How does a small helical protein grip a surface where greasy and charged groups sit side by side? This site, on a B30.2/SPRY domain-containing protein from Cypriniformes, mixes aromatic rings with arginines and glutamates across its strands and loops. Covering a ring can be favorable, but pulling water away from a neighboring charge has a cost.

Target sequence: MIPSGLHKYACDLTLDPNTAHTGLVLSEENRKVTWVSERQSYPDHPDRFDECLQVLCSESLTGRCYWETEWSGEGAVISVSYKEINRKGRSADCVFGRNVNSWSLSCFGHRVTAHHNNNYTEISAAPGSCKRVAVFLDESSGSLSFYSVSDTHTLTHLHTFTHTFTQPLHAGFNLGYSLNSSVSLCHIKH

The starting minibinder, 64 residues long: MYEYIRRNIQYFTKKEVKFKMKKFKKKYKKNKKLKKIFEKAKKEDSEKKVKKLFKKQLKELLKQ

The predicted pose of the binder on its target:
């Protein structure tokens, strides 16, 4: 069962096409991102990830925000990042969870790991697949929490990052585990 | 795909690498060289050495 207090913080998020790596296709009104083999004809943009298979959402996350994602394929990385994250190249400064500007949950098969500043913690997965991930940000308290969402809509806590956030945050995704993997921003019923 | 993975191996964990190597071995099961590389990696505990074996596997896959 989803905790009743979190759905009232639901945020409508959309993917920002100006940030998407050219290997990523956005669909479903910028609510789904997929790694595809054919490069897209996106124009150059200062905000575009040019080497990392990553995309950011358009909305600044402030206050208390709740959203759910569903991924397919071998894995996906579900992230929150400062907007200032480096966009160009493939160094750790550009990769979600591998720098001081980003926090991420890597889901790969049945394995889940939490990353920040290139350090990680392995997390015991709930029974079954962790294909639907809920995220709750409480910016003022410095709490960023990840949950697995079961088929019966029960939340299982996976990890909480505690941090004093100093800049606006954006949700983001990395698709670099397998071709045709995808992440969808779920519709949340109020 | 193989080229992107090869360029970004540093961001995979040891366990993720072994998983990918097993899938590639199963996909190309007639290729005895891929099986040999995976069996060495399966026994290896060093992340650096496992990743080196994965680079070998990816190089072999690019010849396919």
């Amino acid at each position: 069962m989803i905790p009743s207090g979190l759905h009232k913080y639901a945020c409508d998020l959309t993917l920002d096409p100006n940030t998407a790596h050219t290997g990523l296709v956005l669909s479903e009104e910028n609510r789904k991102v997929t790694w595809v083999s054919e490069r897209q004809s996106y124009p150059d943009h200062p905000d575009r990830f040019d080497e990392c298979l990553q995309v950011l959402c358009s909305e600044s996350l402030t206050g208390r925000c709740y959203w759910e994602t569903e991924w397919s394929g071998e894995g996906a990385v579900i992230s929150v990042s400062y907007k200032e994250i480096n966009r160009k190249g493939r160094s750790a400064d550009c990769v979600f969870g591998r720098n001081v500007n980003s926090w991420s949950l890597s889901c790969f098969g049945h394995r889940v790991t939490a990353h920040h500043n290139n350090n990680y913690t392995e997390i015991s997965a709930a029974p079954g697949s962790c294909k639907r991930v809920a995220v709750f940000l409480d910016e003022s308290s410095g709490s960023l929490s990840f949950y697995s969402v079961s088929d019966t809509h029960t939340l299982t806590h996976l990890h909480t990052f505690t941090h004093t956030f100093t800049q606006p945050l954006h949700a983001g995704f990395n698709l670099g585990y397998s071709l045709n993997s995808s992440v969808s921003l779920c519709h949340i019923k109020h | 795909m193989y080229e992107y993975i090869r360029r970004n191996i540093q961001y995979f964990t040891k366990k993720e690498v072994k998983f990918k190597m097993k899938k590639f071995k199963k996909k190309y099961k007639k290729n005895k060289k891929l099986k040999k590389i995976f069996e060495k990696a399966k026994k290896e505990d060093s992340e650096k050495k496992v990743k080196k074996l994965f680079k070998k596997q990816l190089k072999e896959l690019l010849k396919q």

All structures and binding outcomes here are computed predictions, not experimental measurements. Each step makes one or more swaps in the running best binder, which changes only when a variant beats it.

## Step 1: Charge on helix 3

What does reversing a charge with Glu39→Lys do?

Result: Predicted binding is reduced. The binder's Glu39 has no steady partner on the target, and the variant cannot be placed reliably, so contacts do not explain the loss.

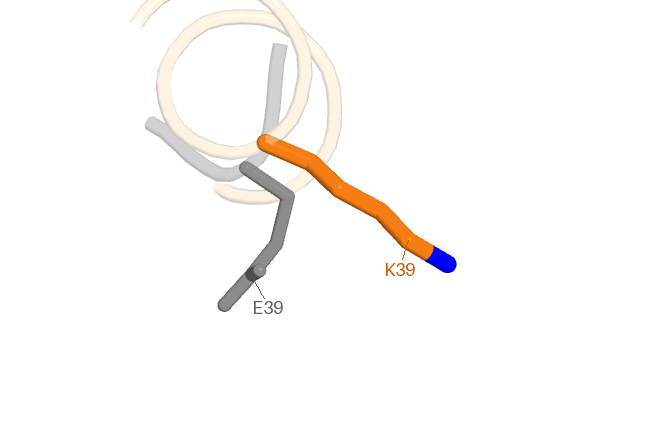
Glu39→Lys, with the old side chain gray and the new one orange; target residues, blue in other close-ups, are too distant to draw. Dashes in these pictures mark polar contacts in a single prediction; some don't hold up in repeat predictions, and the text doesn't count them.

## Step 2: The N-terminus and helix 2

How do Met1→Lys, Glu16→Thr and Lys23→Ile fare together?

Result: The trio comes out far behind in the prediction. Originally, Met1 rests on target Trp35, Ser178 and Leu179, Glu16 hydrogen-bonds to target Tyr177, and Lys23 pairs with target Glu74. The variant has no dependable bound structure, and no single swap can be blamed.

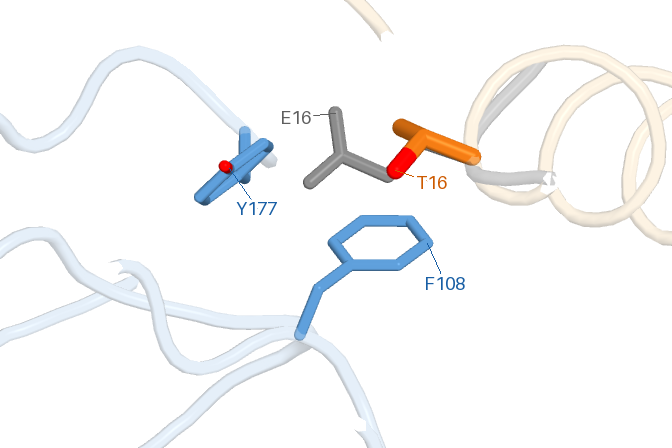
Glu16→Thr, overlaid on the earlier pose, with target Phe108 and Tyr177.

## Step 3: Valine in helix 1

What happens with Tyr11→Val?

Result: It underperforms in silico. The binder's Tyr11 hydrogen-bonds to the backbone of target Arg90 and Ala92. Valine instead lies against target Asn174 and Tyr177, and the binder shifts, separating its Met1 from target Trp35. Losing a side chain that can hydrogen-bond may remove an anchor.

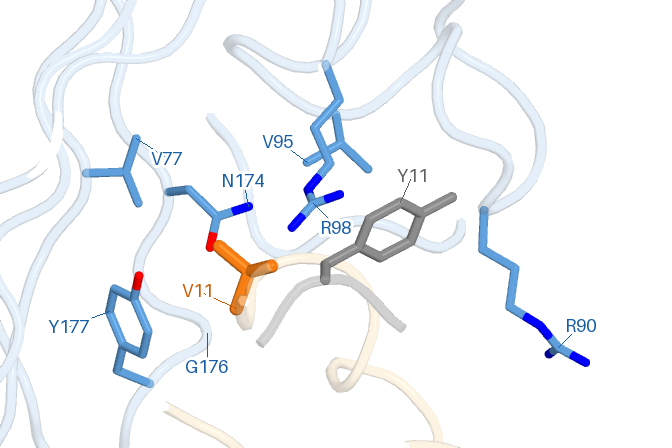
Tyr11→Val among target residues including Arg90, Arg98, Asn174 and Tyr177.

## Step 4: Amide to acid

Does Asn8→Asp, in helix 1, make a difference?

Result: The swap is predicted to diminish binding sharply. Asn8 only grazes target Arg90. An acid might seem a natural partner for arginine, yet the variant finds no convincing placement, and so faint a contact does not explain why.

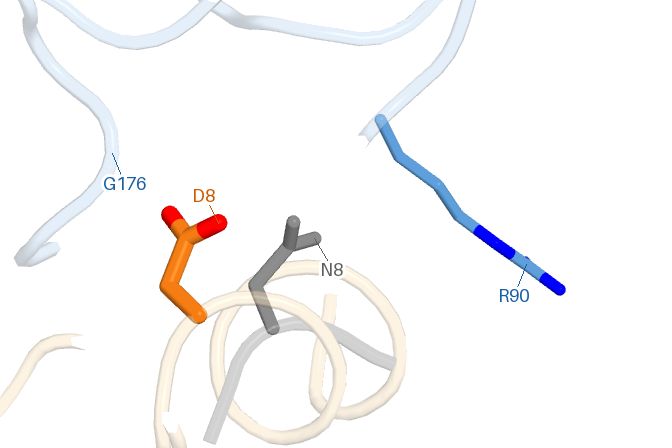
Asn8→Asp near target Arg90 and Gly176.

## Step 5: Around two target rings

What comes of combining Phe12→Trp, in the loop after helix 1, with Glu16→Val and Phe19→Ile in helix 2?

Result: Predicted binding is greatly reduced. The three original side chains together cover target Phe108 and Tyr177. Valine cannot reproduce Glu16's hydrogen bond to that tyrosine, but with three changes and an uncertain pose, this is only one possible cause.

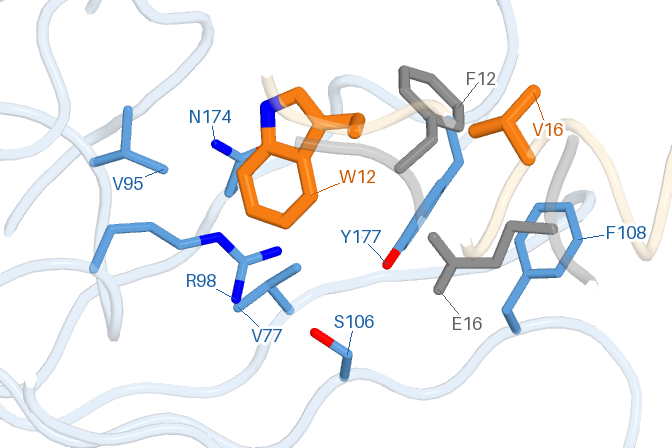
Phe12→Trp and Glu16→Val, overlaid on the earlier pose, near target Arg98, Phe108 and Tyr177.

## Step 6: Isoleucine at position 23

How does Lys23→Ile, in helix 2, do alone?

Result: It comes out ahead in the prediction and becomes the running best. Isoleucine gives up the salt bridge to target Glu74 but still leans on that residue, while binder Lys20 leaves target Phe108. Exposed salt bridges often contribute little because water competes for both charges, so this one may be dispensable. The contacts leave the gain itself unexplained.

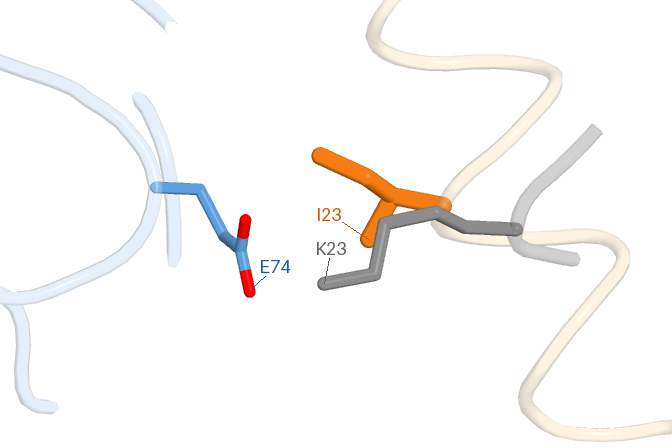
Lys23→Ile beside target Glu74.

## Step 7: A ring at position 5

What does Ile5→Phe do in helix 1?

Result: The variant underperforms badly in silico. Where isoleucine only brushes target Trp35 and Tyr177, phenylalanine presses against both. Meanwhile, binder Tyr4 loses its hydrogen bond to the backbone of target Leu53. The ring may disturb its neighbors in this sequence, though the contacts hardly account for so large a drop.

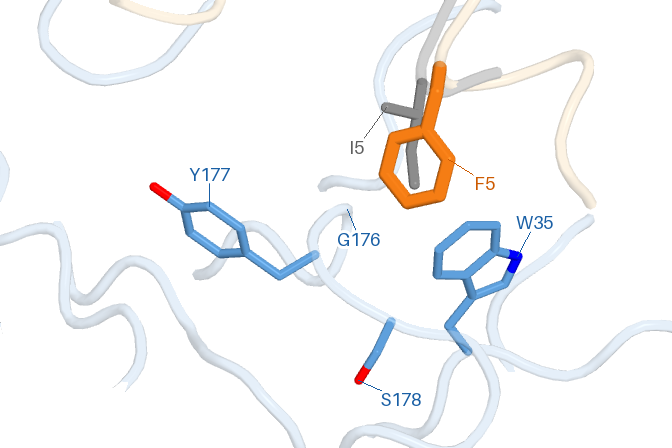
Ile5→Phe with target Trp35, Gly176, Tyr177 and Ser178.

## Step 8: A hydroxyl in the loop

Does Phe12→Tyr change the picture?

Result: Predicted binding is essentially unchanged, so Phe12 stays. Packing against target Tyr177 gives way to a hydrogen bond with the backbone of target Gly176, apparently an even trade.

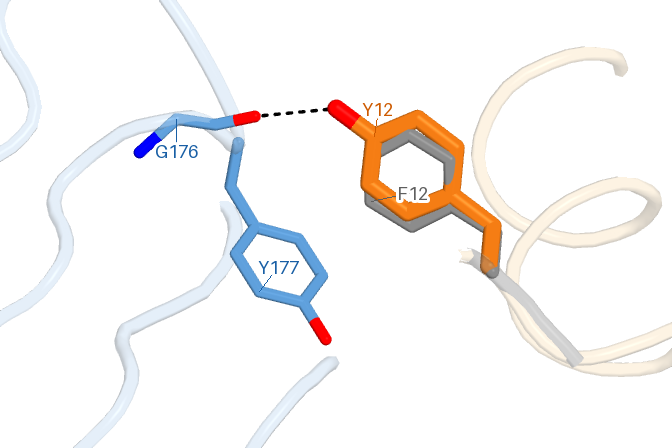
Phe12→Tyr beside target Gly176 and Tyr177.

## Step 9: Isoleucine at position 16

What follows from Glu16→Ile in helix 2?

Result: The design falls far behind in the prediction. Glutamate lies against target Phe108 and Tyr177 and hydrogen-bonds to the latter, whereas the variant has no trustworthy pose. This single swap suggests that the position needs a polar tip as well as carbon to pack against the rings.

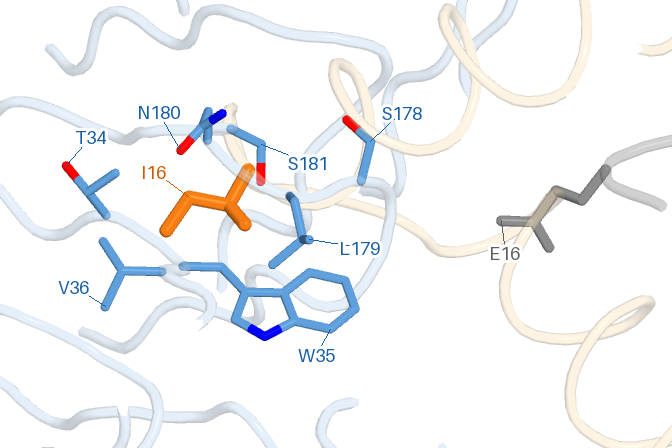
Glu16→Ile, overlaid on the earlier pose, with target residues including Trp35, Ser178 and Leu179.

## Step 10: Across the first turn

How does the binder respond to Tyr11→Phe, Thr13→Val and Phe19→Trp?

Result: The set is predicted to diminish binding greatly. It removes the hydroxyl through which Tyr11 can bond to the target backbone, makes position 13 nonpolar beside target Tyr120, and enlarges the ring facing target Phe108. No reliable complex emerges, and the three effects cannot be separated.

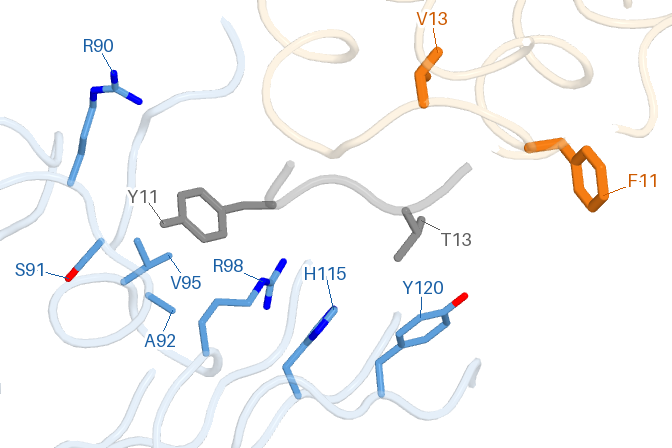
Tyr11→Phe and Thr13→Val, overlaid on the earlier pose, near target Arg90, Ala92, Arg98 and Tyr120.

## Step 11: Position 8 revisited

With Ile23 now in the binder, what does Asn8→Asp do?

Result: Predicted binding is again much reduced. Asn8 still makes only glancing contact with target Arg90, and the variant's placement is unresolved. Aspartate is generally unfavorable within a helix, which might contribute.

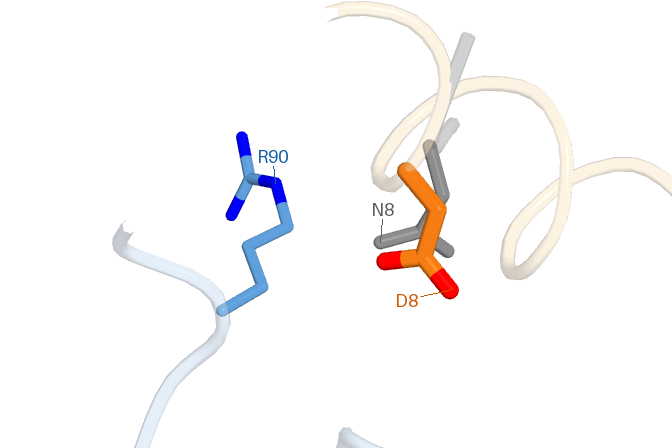
Asn8→Asp beside target Arg90.

## Step 12: Two lysines and a ring

What happens when Ile5→Phe joins Lys15→Glu and Lys20→Ile, both in helix 2?

Result: The combination outperforms the running best in silico, and all three swaps carry forward. Lys15 pairs with target Glu122 but sits near the like charge of target Arg111. Glu15 forms a salt bridge with that arginine and also meets target Phe108. Ile20 keeps lysine's packing against target Tyr177 without its hydrogen bond, Phe5 contacts target Trp35 and Tyr177, and binder Glu16 gains a salt bridge to target Arg98.

Better charge matching is a plausible reason, though no swap can take sole credit. Phe5 alone fares badly in step 7, and binder Tyr4 loses the same hydrogen bond both times, so the accompanying swaps evidently matter.

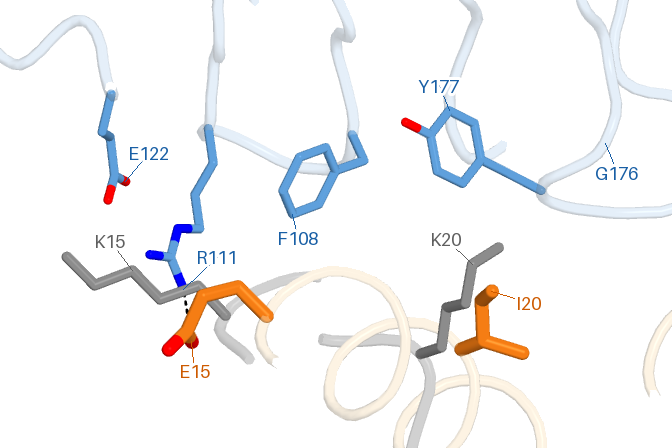
Lys15→Glu and Lys20→Ile with target Phe108, Arg111, Glu122 and Tyr177.

## Step 13: Rearranging charges

Where do Arg7→Tyr and Gln10→Arg in helix 1, plus Glu16→Asp, leave the design?

Result: It lands far behind in the prediction. Tyrosine cannot replace Arg7's salt bridge to target Glu51, position 10 becomes positive near target Arg90, and the acid serving target Arg98 and Tyr177 gets shorter. Any of these could hurt, but the modelled complex is too uncertain to say which.

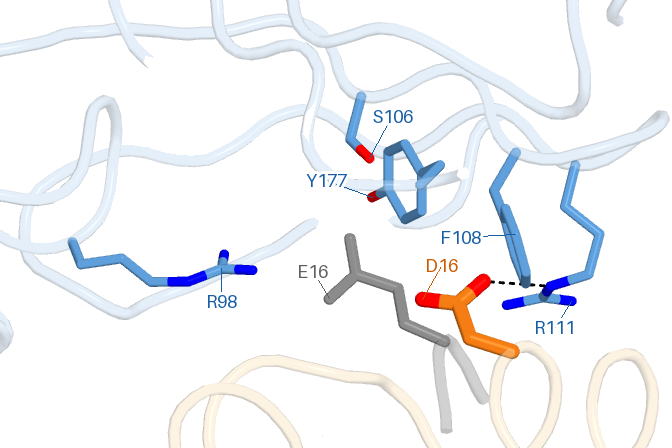
Glu16→Asp among target Arg98, Phe108, Arg111 and Tyr177.

## Step 14: Tyrosine at position 6

What is the effect of Arg6→Tyr in helix 1?

Result: The two designs finish about level in the prediction, and Arg6 stays. Neither side chain makes lasting contact with the target, which probably explains the tolerance.

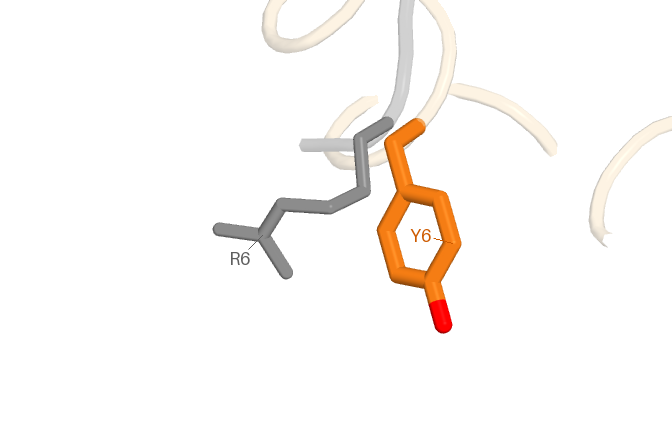
Arg6→Tyr, with no target residue near enough to draw.

## Step 15: A charge at position 5

How does Phe5→Arg fare?

Result: Predicted binding is sharply reduced. Arginine still touches target Trp35 but exchanges packing against target Tyr177 for a hydrogen bond to its backbone. Farther along helix 1, binder Tyr11 loses its hold on target Arg90. A charge may be costly in this aromatic patch and may unsettle the helix's fit.

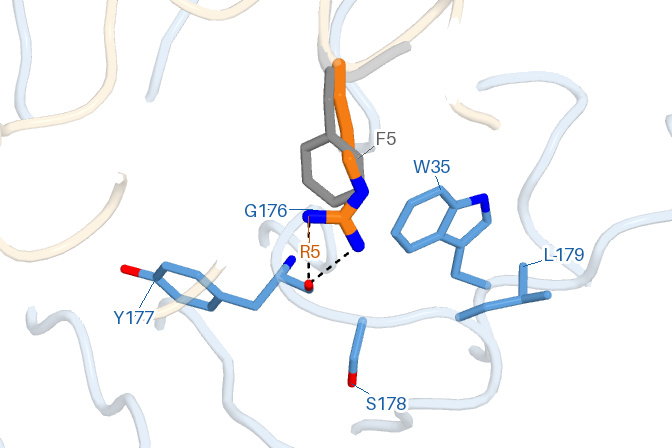
Phe5→Arg near target Trp35, Tyr177 and Leu179.

## Step 16: A shorter acid

What does trimming one carbon with Glu15→Asp do?

Result: The swap leaves predicted binding about the same, so Glu15 remains. Aspartate keeps the salt bridge to target Arg111 and the contact with target Phe108, although it sits near the like charge of target Glu122. Exact length seems unimportant here.

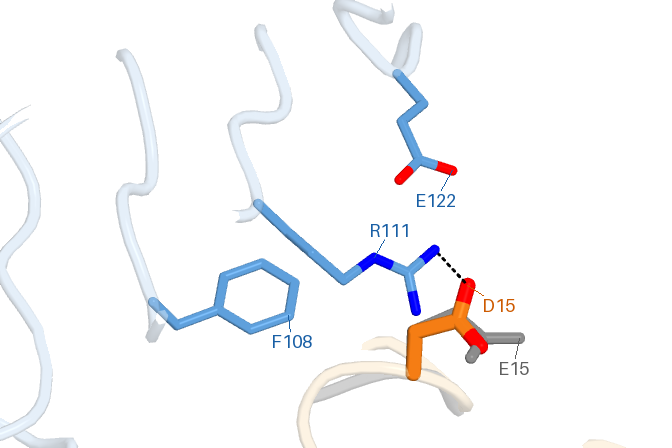
Glu15→Asp with target Phe108, Arg111 and Glu122.

## Step 17: The face of helix 2

What do Glu15→Pro, Glu16→Asp and Phe19→Leu do together?

Result: They underperform by a wide margin in silico. Proline cannot form a salt bridge with target Arg111. Asp16 takes over that pairing, but the links to target Arg98 and Tyr177 disappear. Leu19 keeps target Phe108 while losing target Glu74 and Gly109, and binder Ile20 moves from target Tyr177 to Phe108. Helix 2's retreat from that tyrosine may be the cost, though the swaps are not tested separately.

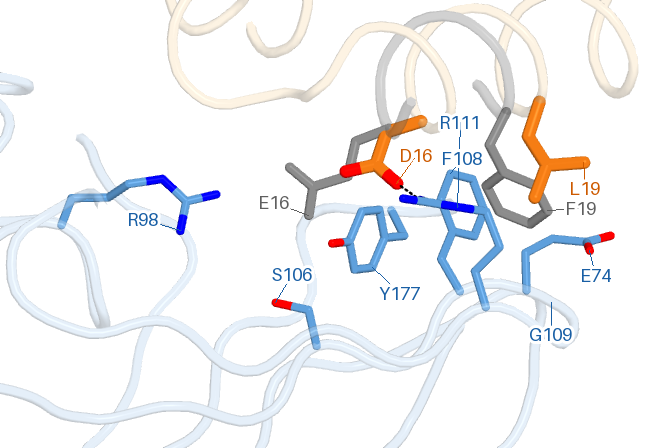
Glu16→Asp and Phe19→Leu with target Glu74, Arg98, Phe108, Arg111 and Tyr177.

## Step 18: An amide at position 11

What happens with Tyr11→Asn at the end of helix 1?

Result: The swap is predicted to boost binding and is kept. Asparagine gives up packing against target Arg90 and Ser91 but preserves the hydrogen bond to that arginine's backbone. It still touches target Val95, its own backbone still bonds to target Arg98, and binder Glu15 gains contact with target Tyr120. Set beside the valine of step 3, this suggests that hydrogen bonding matters more here than a large ring.

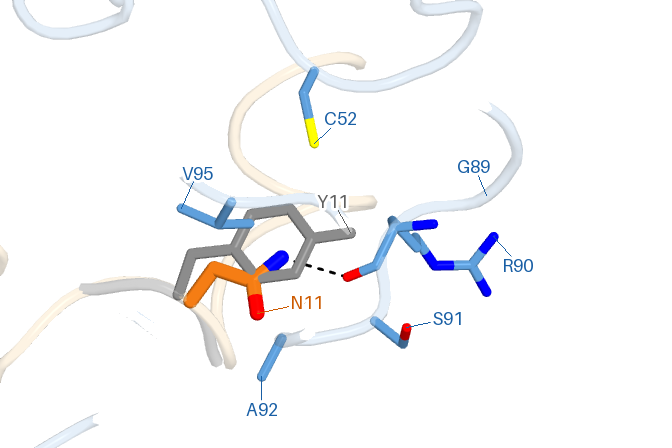
Tyr11→Asn near target Arg90, Ser91, Ala92 and Val95.

## What this target wants

The overall best design carries Ile5→Phe, Tyr11→Asn, Lys15→Glu, Lys20→Ile and Lys23→Ile. It comes out far ahead of the start in the prediction, with a confidently modelled interface.

Its sequence: MYEYFRRNIQNFTKEEVKFIMKIFKKKYKKNKKLKKIFEKAKKEDSEKKVKKLFKKQLKELLKQ

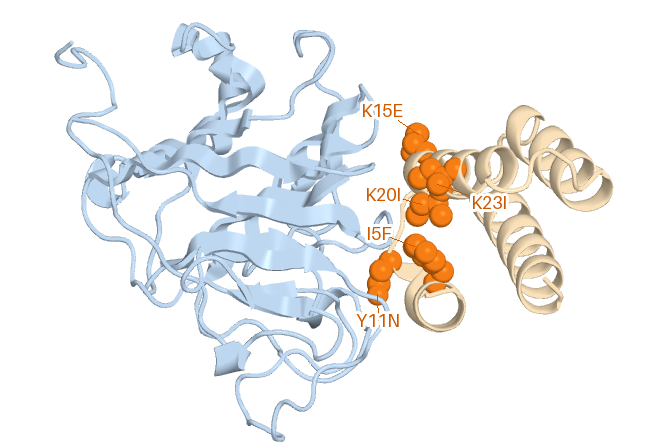
The final complex, with the target pale blue, the binder pale orange and side chains that differ from the start as orange spheres.

Along the binder's first helix, the predictions favor nonpolar packing followed by polar contacts. Tyr4 and Phe5 join Met1 around target Trp35, although Phe5 succeeds only alongside Glu15 and Ile20. Arg7 pairs with target Glu51, and position 11 does best with a compact hydrogen-bond donor for the backbone of target Arg90.

On helix 2, they favor an acid of either length at position 15, near target Arg111, and glutamate at position 16, reaching target Arg98, Phe108 and Tyr177. Hydrophobic Phe19, Ile20 and Ile23 complete the face against target Phe108, Tyr177 and Glu74, respectively.

The predictions argue against arginine at binder position 5, aspartate at 8, valine at 11 and lysine at 39. Every variant that replaces the binder's Glu16 or Phe19 also falls far behind, although Phe19 is only ever changed alongside other residues. Both are best kept, with the firmer case for Glu16.